# Shaping a nanobody against a sigma factor domain

The target is an RNA polymerase sigma factor 70 region 4 type 2 domain-containing protein from Streptomycetaceae.

Target sequence: MTIPVRLLRELFRNLQAWNALYEIEGKDTITGPDRSEYCIHDIVHLYLTAVNGRGANGKHLLSPRQREAIQLFLIENRPEREVARIMGVSEDNPVASYATQGLVRLNQLIETGVIPGVGDREDEAVAA

Starting nanobody, numbered sequentially rather than by an antibody scheme: EVQLVESGGGLVQPGGSLTLSCAASGFTFSDSLMAWYRQAPGKKRELVAGIAVGDFTSYMDSVKGRFTISRDNAKNSVYLQMNSLRAEDTAVYYCARLSAVGRRFGNYSVSWGQGTLVTVSS

Predicted structure:
Amino acid sequence: MTIPVRLLRELFRNLQAWNALYEIEGKDTITGPDRSEYCIHDIVHLYLTAVNGRGANGKHLLSPRQREAIQLFLIENRPEREVARIMGVSEDNPVASYATQGLVRLNQLIETGVIPGVGDREDEAVAA
Amino acid sequence: EVQLVESGGGLVQPGGSLTLSCAASGFTFSDSLMAWYRQAPGKKRELVAGIAVGDFTSYMDSVKGRFTISRDNAKNSVYLQMNSLRAEDTAVYYCARLSAVGRRFGNYSVSWGQGTLVTVSS
């Protein structure tokens, strides 16, 4: 199952804090503004797939700029200006666009069955 | 400097309601995961509810449906509406901010307020 890009962006922006809550307090579900419940473990796995995942051809699932924007702008919550400097791109908000494109591509990969969606995974240890 | 100031605690009868407030300063409030914890005498401090950007929330099972966490980014404030209070809810309630430390998962810190006492007694 896919998550709307707007909601997935907000989940990623707070994922480190939610993951800390999950690992220490044992709470693994959160409720979105849409009243849907999300498993934190599934969101962490989706993030790891976005930045580390590779297809059958051995290539990364997302482009380098998409992976960098997700990691630096969303996960690490760095200021957009700083991320643009790191990525070597214009400050005309292309960082947010690369992040959004990455999240759209993740949903496309879920829709086409290349990667599992949220709630579709069997229970397993979190991959490194 | 991070500062969290709780208010709204007091004595209330079982079945009653209270609203706790937390005024925050010294960090970017709108980007933070905020939470309420509580600690009863002789027990470990435990998470009650959390709220993050986009109004994503989480609650401990025993308070789900009775407590509501909310935030007001314009006032840098977090609230806990507590309804249908029980004797077991008696505790010192702490406002908290959870933040990542560094850029790797597993590193986090908690900033605490001073606490506000809630007593539920018949």
């Amino acid at each position: 199952m896919t998550i709307p890009v707007r909601l997935l962006r907000e989940l990623f922006r707070n994922l480190q804090a939610w993951n800390a809550l999950y690992e220490i307090e044992g709470k693994d579900t959160i409720t979105g503004p849409d009243r849907s419940e999300y498993c934190i473990h599934d969101i962490v796995h989706l993030y790891l797939t976005a930045v580390n995942g590779r297809g059958a051809n051995g290539k990364h699932l997302l482009s380098p700029r998409q992976r960098e924007a997700i990691q630096l702008f969303l996960i690490e919550n760095r200021p957009e200006r700083e991320v643009a400097r790191i990525m070597g791109v214009s400050e005309d908000n292309p960082v947010a666009s690369y992040a959004t494109q990455g999240l759209v591509r993740l949903n496309q990969l879920i829709e086409t069955g290349v990667i599992p969606g949220v709630g579709d995974r069997e229970d397993e240890a979190v991959a490194a | 400097e991070v500062q969290l100031v709780e208010s709204g605690g007091g004595l209330v009868q079982p079945g009653g309601s209270l609203t706790l407030s937390c005024a925050a300063s010294g960090f970017t409030f709108s980007d933070s995961l905020m939470a309420w914890y509580r600690q009863a005498p002789g027990k470990k401090r435990e998470l009650v509810a959390g709220i993050a950007v986009g109004d994503f929330t989480s609650y401990m099972d025993s308070v789900k449906g009775r407590f509501t966490i909310s935030r007001d980014n314009a006032k840098n404030s977090v609230y806990l509406q507590m309804n249908s209070l029980r004797a077991e809810d008696t505790a010192v309630y702490y406002c908290a901010r959870l933040s990542a430390v560094g850029r790797r998962f597993g590193n986090y810190s908690v900033s605490w307020g001073q606490g506000t006492l809630v007593t539920v007694s018949s």

All structures and changes in binding described here are computed, not measured.

## 1. F105->N

With F105->N in CDR3, the nanobody is predicted to bind more weakly, so the starting sequence remains the working design. The phenylalanine ring nestles among the target's L15, Q16, N19, V44, Y47 and I75. A short, polar asparagine may be a poor match for this partly hydrophobic patch, but the mutant cannot be placed reliably on the target, so its contacts are unknown.

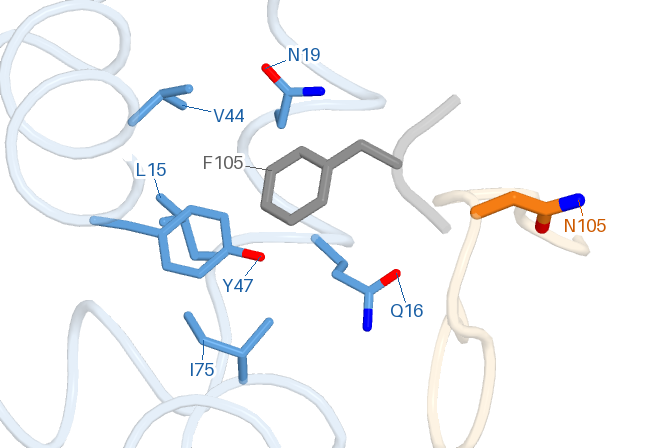
F105->N overlaid on the earlier design's pose, with the old side chain gray, the new one orange, and target residues L15, Q16, N19, V44, Y47 and I75 blue. Dashes in these pictures mark polar contacts in a single prediction; some don't hold up in repeat predictions, and the text doesn't count them.

## 2. Y108->K

Y108->K, also in CDR3, leaves predicted binding about the same and is not kept. Lysine lies against the target's A20 and I24 just as tyrosine does, its hydrocarbon stem probably standing in for the ring. Elsewhere, binder Y37 gains a hydrogen bond to target E25, with no evident net benefit.

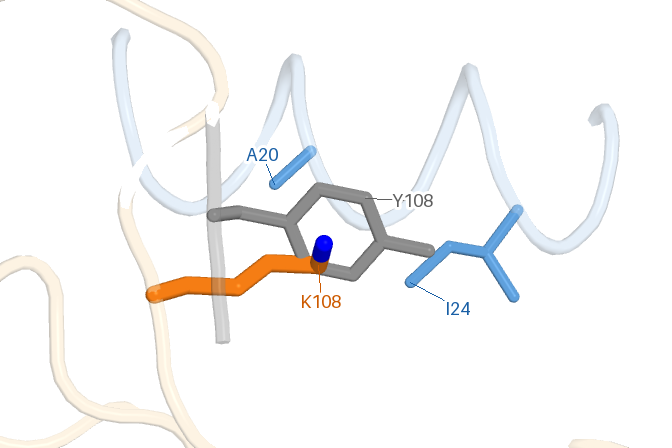
Y108->K beside target residues A20 and I24.

## 3. V53->T

The CDR2 mutant V53->T is predicted to bind more tightly and becomes the working design. Valine only grazes E10 and N14 on a target helix, whereas threonine hydrogen-bonds to both. The two side chains have nearly the same shape, with a hydroxyl replacing a methyl, so the gain likely comes from giving these polar neighbors a partner without adding bulk.

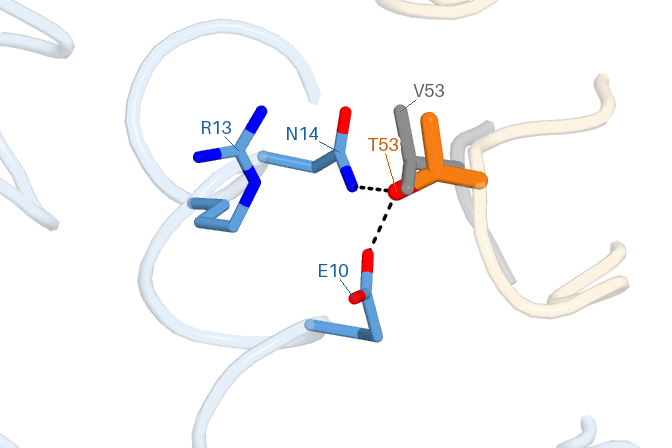
V53->T with target residues E10, R13 and N14.

## 4. R103->D

Reversing a CDR3 charge with R103->D makes little difference to predicted binding, and arginine stays. It rests against the target's E76 and R78 and forms a salt bridge with E82, while aspartate only skims target Q16, E76 and R78. Arginine's positive charge sits close to that of R78, so attraction and repulsion may roughly cancel.

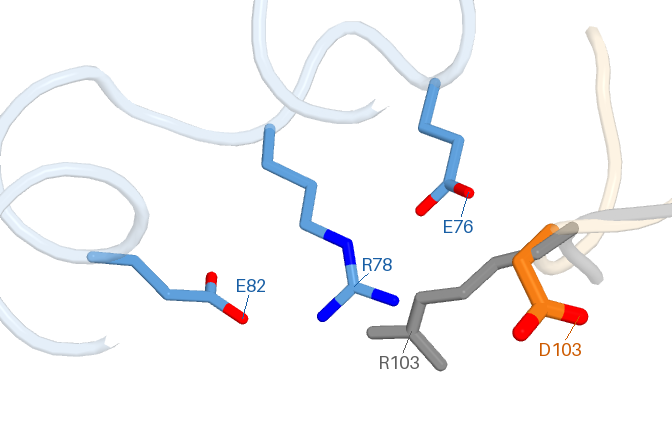
R103->D with target residues E76, R78 and E82.

## 5. F56->W

Predicted binding holds steady with F56->W in CDR2, and the substitution is set aside. Phenylalanine contacts the target's L7, E10, L11, G32, P33 and Y38. Tryptophan keeps these, reaches target W18, I30 and T31, and hydrogen-bonds to E10.

However, binder T53 loses its hydrogen bonds to target E10 and N14, and binder D31 loses its salt bridge to target R13. The larger ring seems to make its new contacts at its neighbors' expense.

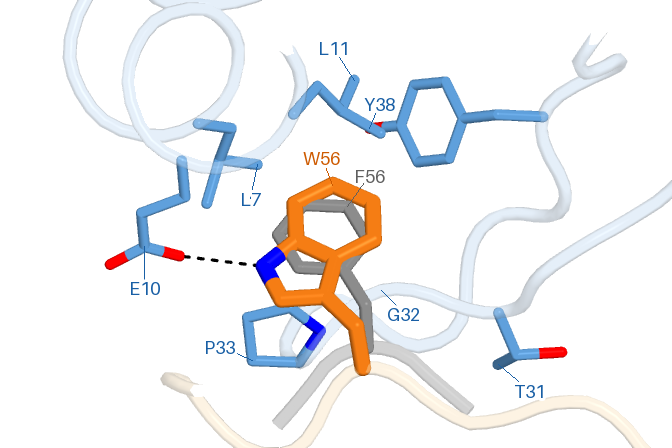
F56->W among target residues L7, E10, L11, T31, G32, P33 and Y38.

## 6. G102->N

The G102->N mutant is predicted to bind about as tightly as the working design, which keeps its glycine. Neither residue makes lasting contact with the target from this point in CDR3, so the added amide apparently has nothing to engage.

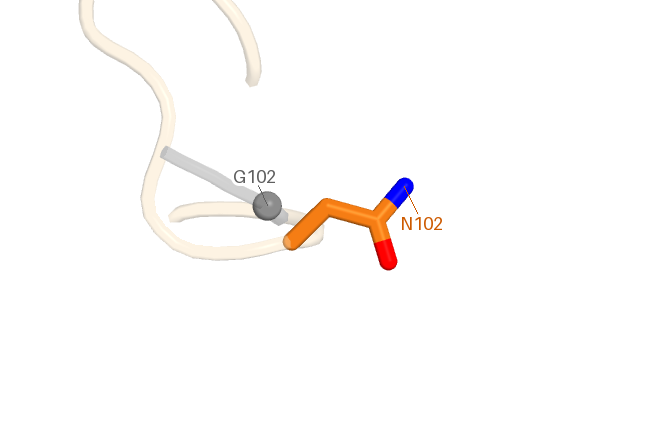
G102->N, with no target residue close enough to be drawn.

## 7. Y59->W

Y59->W in CDR2 has no appreciable effect on predicted binding and is dropped. Both residues hydrogen-bond to target K27 through their backbone, which may be why the choice of ring matters little. Binder S58 loses contact with target I30, at no apparent overall cost.

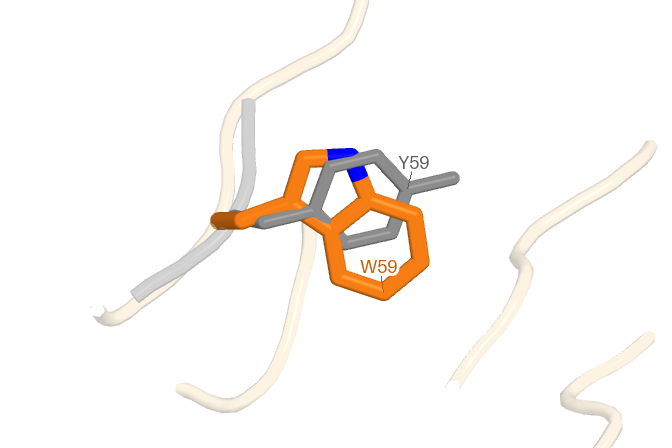
Y59->W, with no target residue near enough to appear.

## 8. F56->V

Carrying F56->V, the nanobody is predicted to bind more weakly, so phenylalanine stays. Valine touches the target's L11, W18 and I30 but lacks the ring's reach to L7, E10, G32, P33 and Y38. Binder S58 also loses target I30, and binder R103 loses its salt bridge to target E82. In this design, the remaining contacts apparently do not make up for the combined losses.

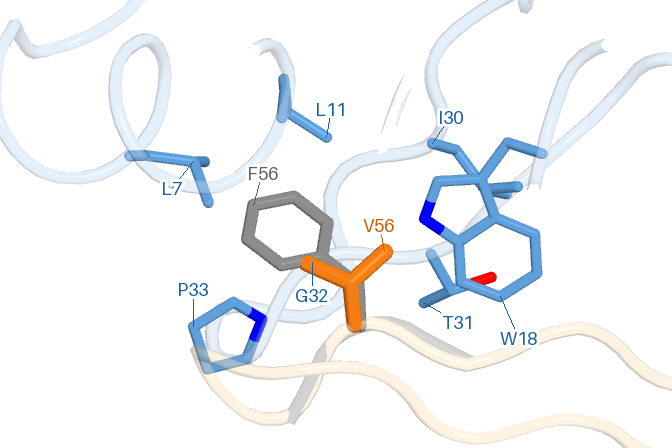
F56->V among target residues L7, L11, W18, I30, T31, G32 and P33.

## 9. S58->T

S58->T in CDR2 gives a mutant that is predicted to bind more tightly, and it joins T53 in the working design. Serine and threonine both sit against the target's W18 and I30 and hydrogen-bond to the backbone of its T29. These unchanged partners do not explain the gain, though threonine's extra methyl may fill the hydrophobic space more snugly while its hydroxyl preserves the bond.

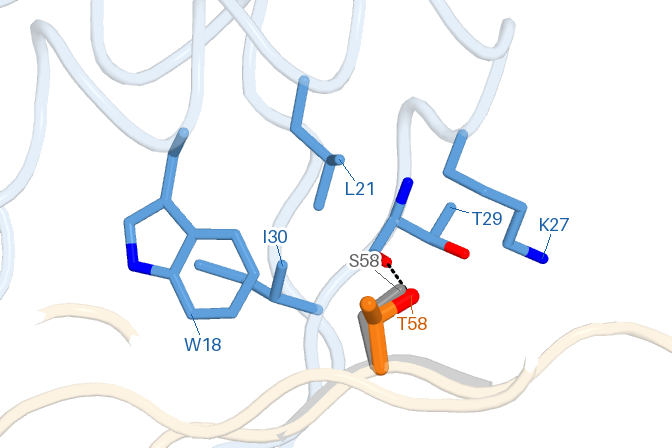
S58->T with target residues W18, L21, K27, T29 and I30.

## 10. I51->V

Shortening a CDR2 side chain with I51->V leaves predicted binding essentially unchanged, and the substitution is not adopted. Isoleucine only brushes target W18, and valine has no persistent contact. So faint a touch probably contributes little.

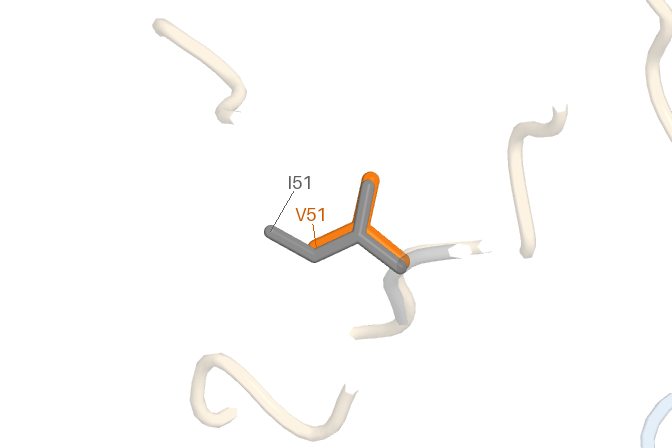
I51->V, with no target residue close enough to be shown.

## 11. R103->G

R103->G is predicted to bind neither more tightly nor more weakly, and the working design stands. Here arginine forms a salt bridge with target E76 while still lying near the like charge of R78. Glycine makes only glancing contact with target Q16 and E76, and binder F105 gains a backbone hydrogen bond to Q16. That the whole side chain can go suggests its net contribution is small.

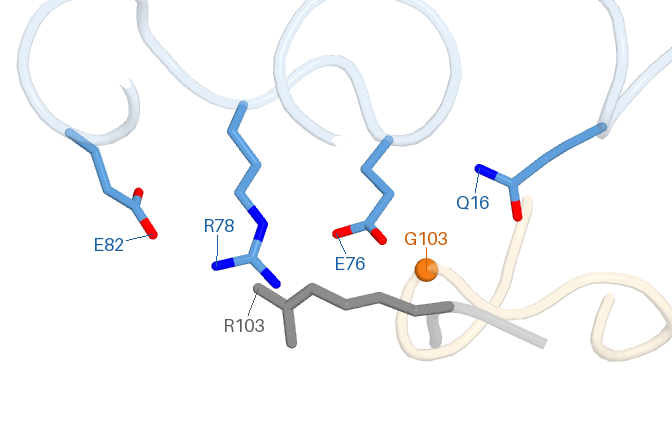
R103->G with target residues Q16, E76, R78 and E82.

## 12. Y108->F

Predicted binding is much the same after Y108->F, so tyrosine is retained. Phenylalanine covers the same target residues, A20 and I24, without the hydroxyl. Together with the lysine mutant, this suggests that several kinds of side chain can supply the nonpolar surface this spot uses.

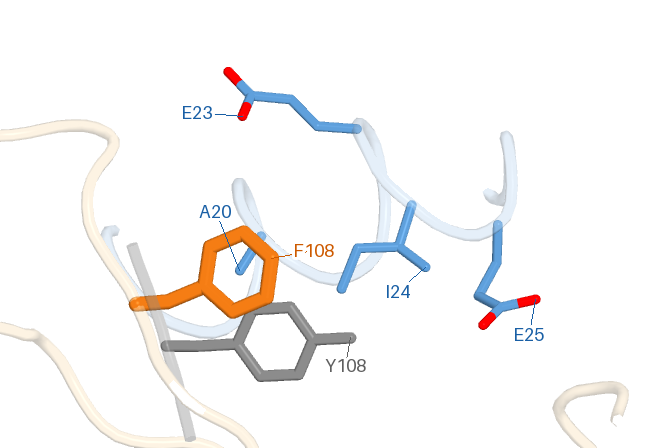
Y108->F beside target residues A20, E23, I24 and E25.

## 13. V110->F

With V110->F in CDR3, the nanobody is predicted to bind more tightly, and the substitution is carried forward alongside T53 and T58. Valine makes no consistent contact with the target, but the longer phenylalanine reaches I24 on a target helix. Binder L98 also picks up target A17. The likely benefit is a broader hydrophobic contact along that helix face.

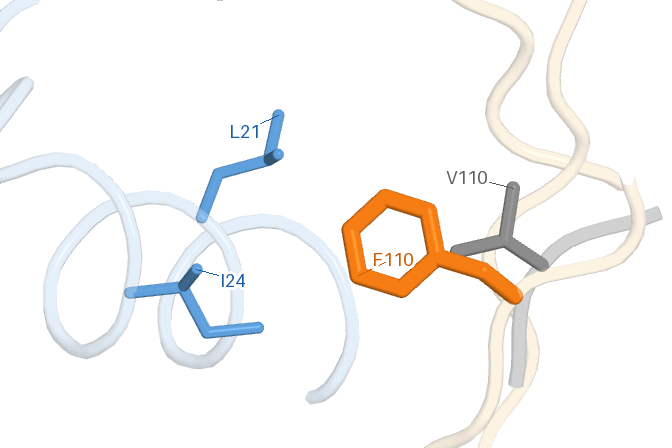
V110->F beside target residues L21 and I24.

## 14. F105->Q

The F105->Q mutant is predicted to bind about as well as the working design and is not kept. The ring's close contacts with target L15, Q16, N19, Y47 and I75 give way to light ones with Q16, N19 and Y47, and binder L47 loses target K27.

The contacts do not explain why glutamine is tolerated when asparagine is not. Its extra length may help, or the substitutions adopted since then may make the ring less important.

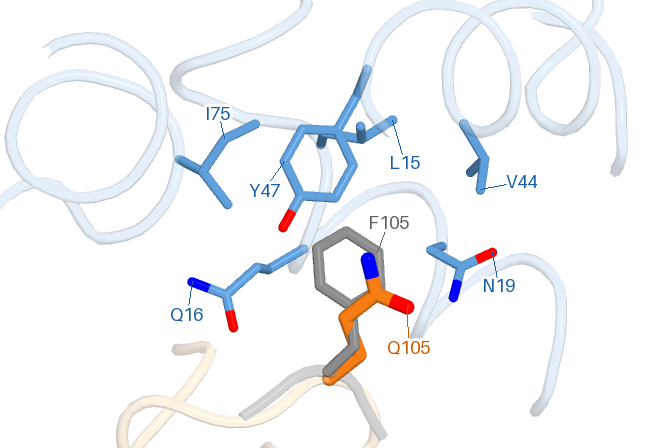
F105->Q among target residues L15, Q16, N19, V44, Y47 and I75.

## 15. L33->V

L33->V in CDR1 is predicted to bind more weakly, and leucine stays. Leucine fits against A17, W18 and L21, a hydrophobic cluster on the target helix. The shorter valine contacts target N14 and A17 but misses W18 and L21, which probably accounts for the loss. Being hydrophobic seems insufficient here without the reach to match.

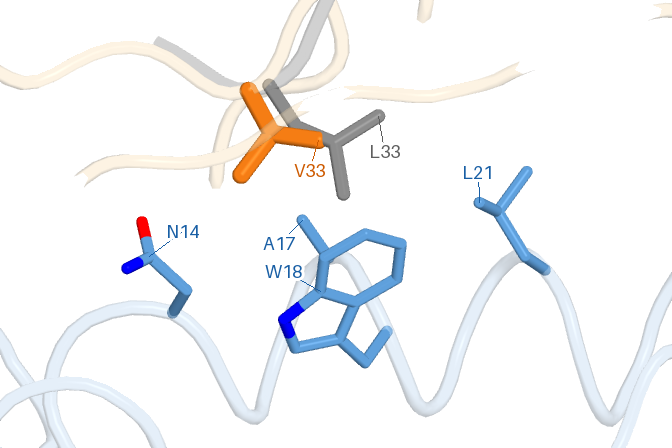
L33->V with target residues N14, A17, W18 and L21.

## 16. R103->D

In a design that now includes T58 and F110, R103->D again leaves predicted binding about level and is not adopted. Arginine lies against target E76 and R78, whereas aspartate keeps only E76, trading one like-charged neighbor for another. Binder L47 also loses target K27. Neither charge appears to have an advantage on this mixed patch.

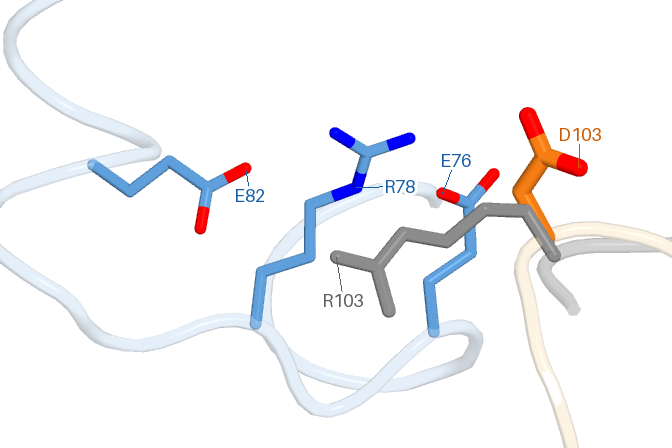
R103->D near target residues E76, R78 and E82.

## 17. L33->P

With L33->P, the nanobody is predicted to bind far more weakly, and the mutant is discarded. Proline keeps target A17 but loses W18 and L21. Binder F56 also loses target I30, while binder Y108 gains target Q16.

Valine gives up the same helix contacts at a smaller cost. Proline may additionally distort the binder, since it restricts the backbone and lacks an amide hydrogen to donate.

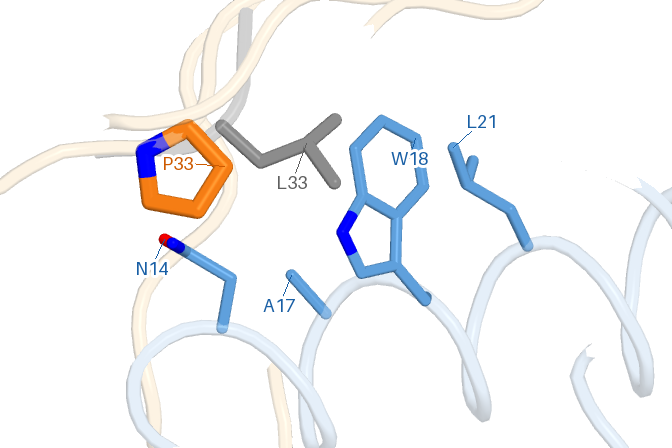
L33->P with target residues N14, A17, W18 and L21.

## 18. F56->V

Made in the current working design, F56->V leaves predicted binding about the same, and phenylalanine is retained. Valine again holds the target's L11, W18 and I30 while giving up L7, E10, G32, P33 and Y38. Binder L47 loses target K27.

The same substitution weakens predicted binding in mutant 8, and the contacts do not account for the difference. The addition of T58 and F110 may leave the interface less dependent on this ring.

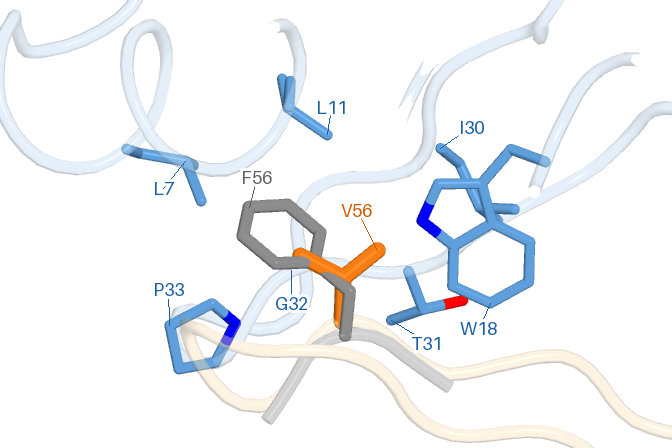
F56->V beside target residues L7, L11, W18, I30, T31, G32 and P33.

## The final design

The best design of the series combines V53->T/S58->T/V110->F and is predicted to bind far more tightly than the starting nanobody, with a confidently modelled interface.

Final sequence: EVQLVESGGGLVQPGGSLTLSCAASGFTFSDSLMAWYRQAPGKKRELVAGIATGDFTTYMDSVKGRFTISRDNAKNSVYLQMNSLRAEDTAVYYCARLSAVGRRFGNYSFSWGQGTLVTVSS

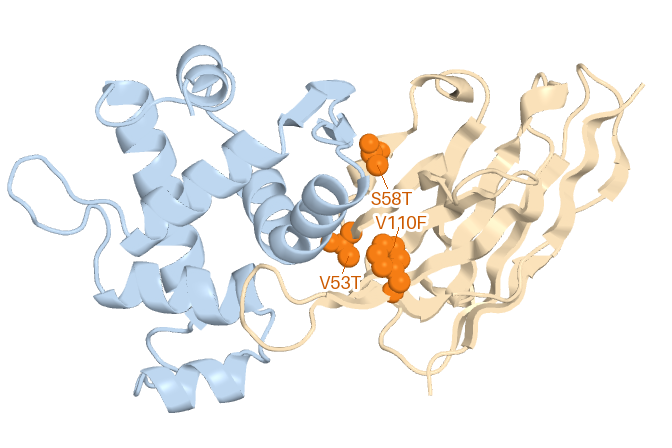
The whole final complex, with the target pale blue, the binder pale orange, and the side chains of V53->T/S58->T/V110->F as orange spheres.

## What this target wants from a binder

The predictions favor hydrophobic cover for the target's helical surface at A17, W18, A20, L21 and I24. Binder position 33 does best with leucine among the residues tried, and position 110 benefits from phenylalanine's reach. Binder L98 adds to this cover, as does position 108, which accepts tyrosine, phenylalanine or lysine.

In CDR2, they favor small side chains that can hydrogen-bond: threonine at 53, facing target E10 and N14, and threonine at 58, beside target W18, T29 and I30. The model also shows backbone hydrogen bonds from binder T57 and Y59, and salt bridges from binder D31, D61 and K64 to target R13, K27 and E37 respectively, though no mutant isolates their worth.

Phenylalanine is the safer choice at binder positions 56 and 105. Smaller residues there weaken predicted binding in earlier designs, although the strongest design tolerates valine at 56 or glutamine at 105. The substitutions tried at 51, 59, 102 and 103 offer no advantage, nor does tryptophan at 56. The clearest thing to avoid, according to the predictions, is replacing binder L33 with a shorter residue, above all proline.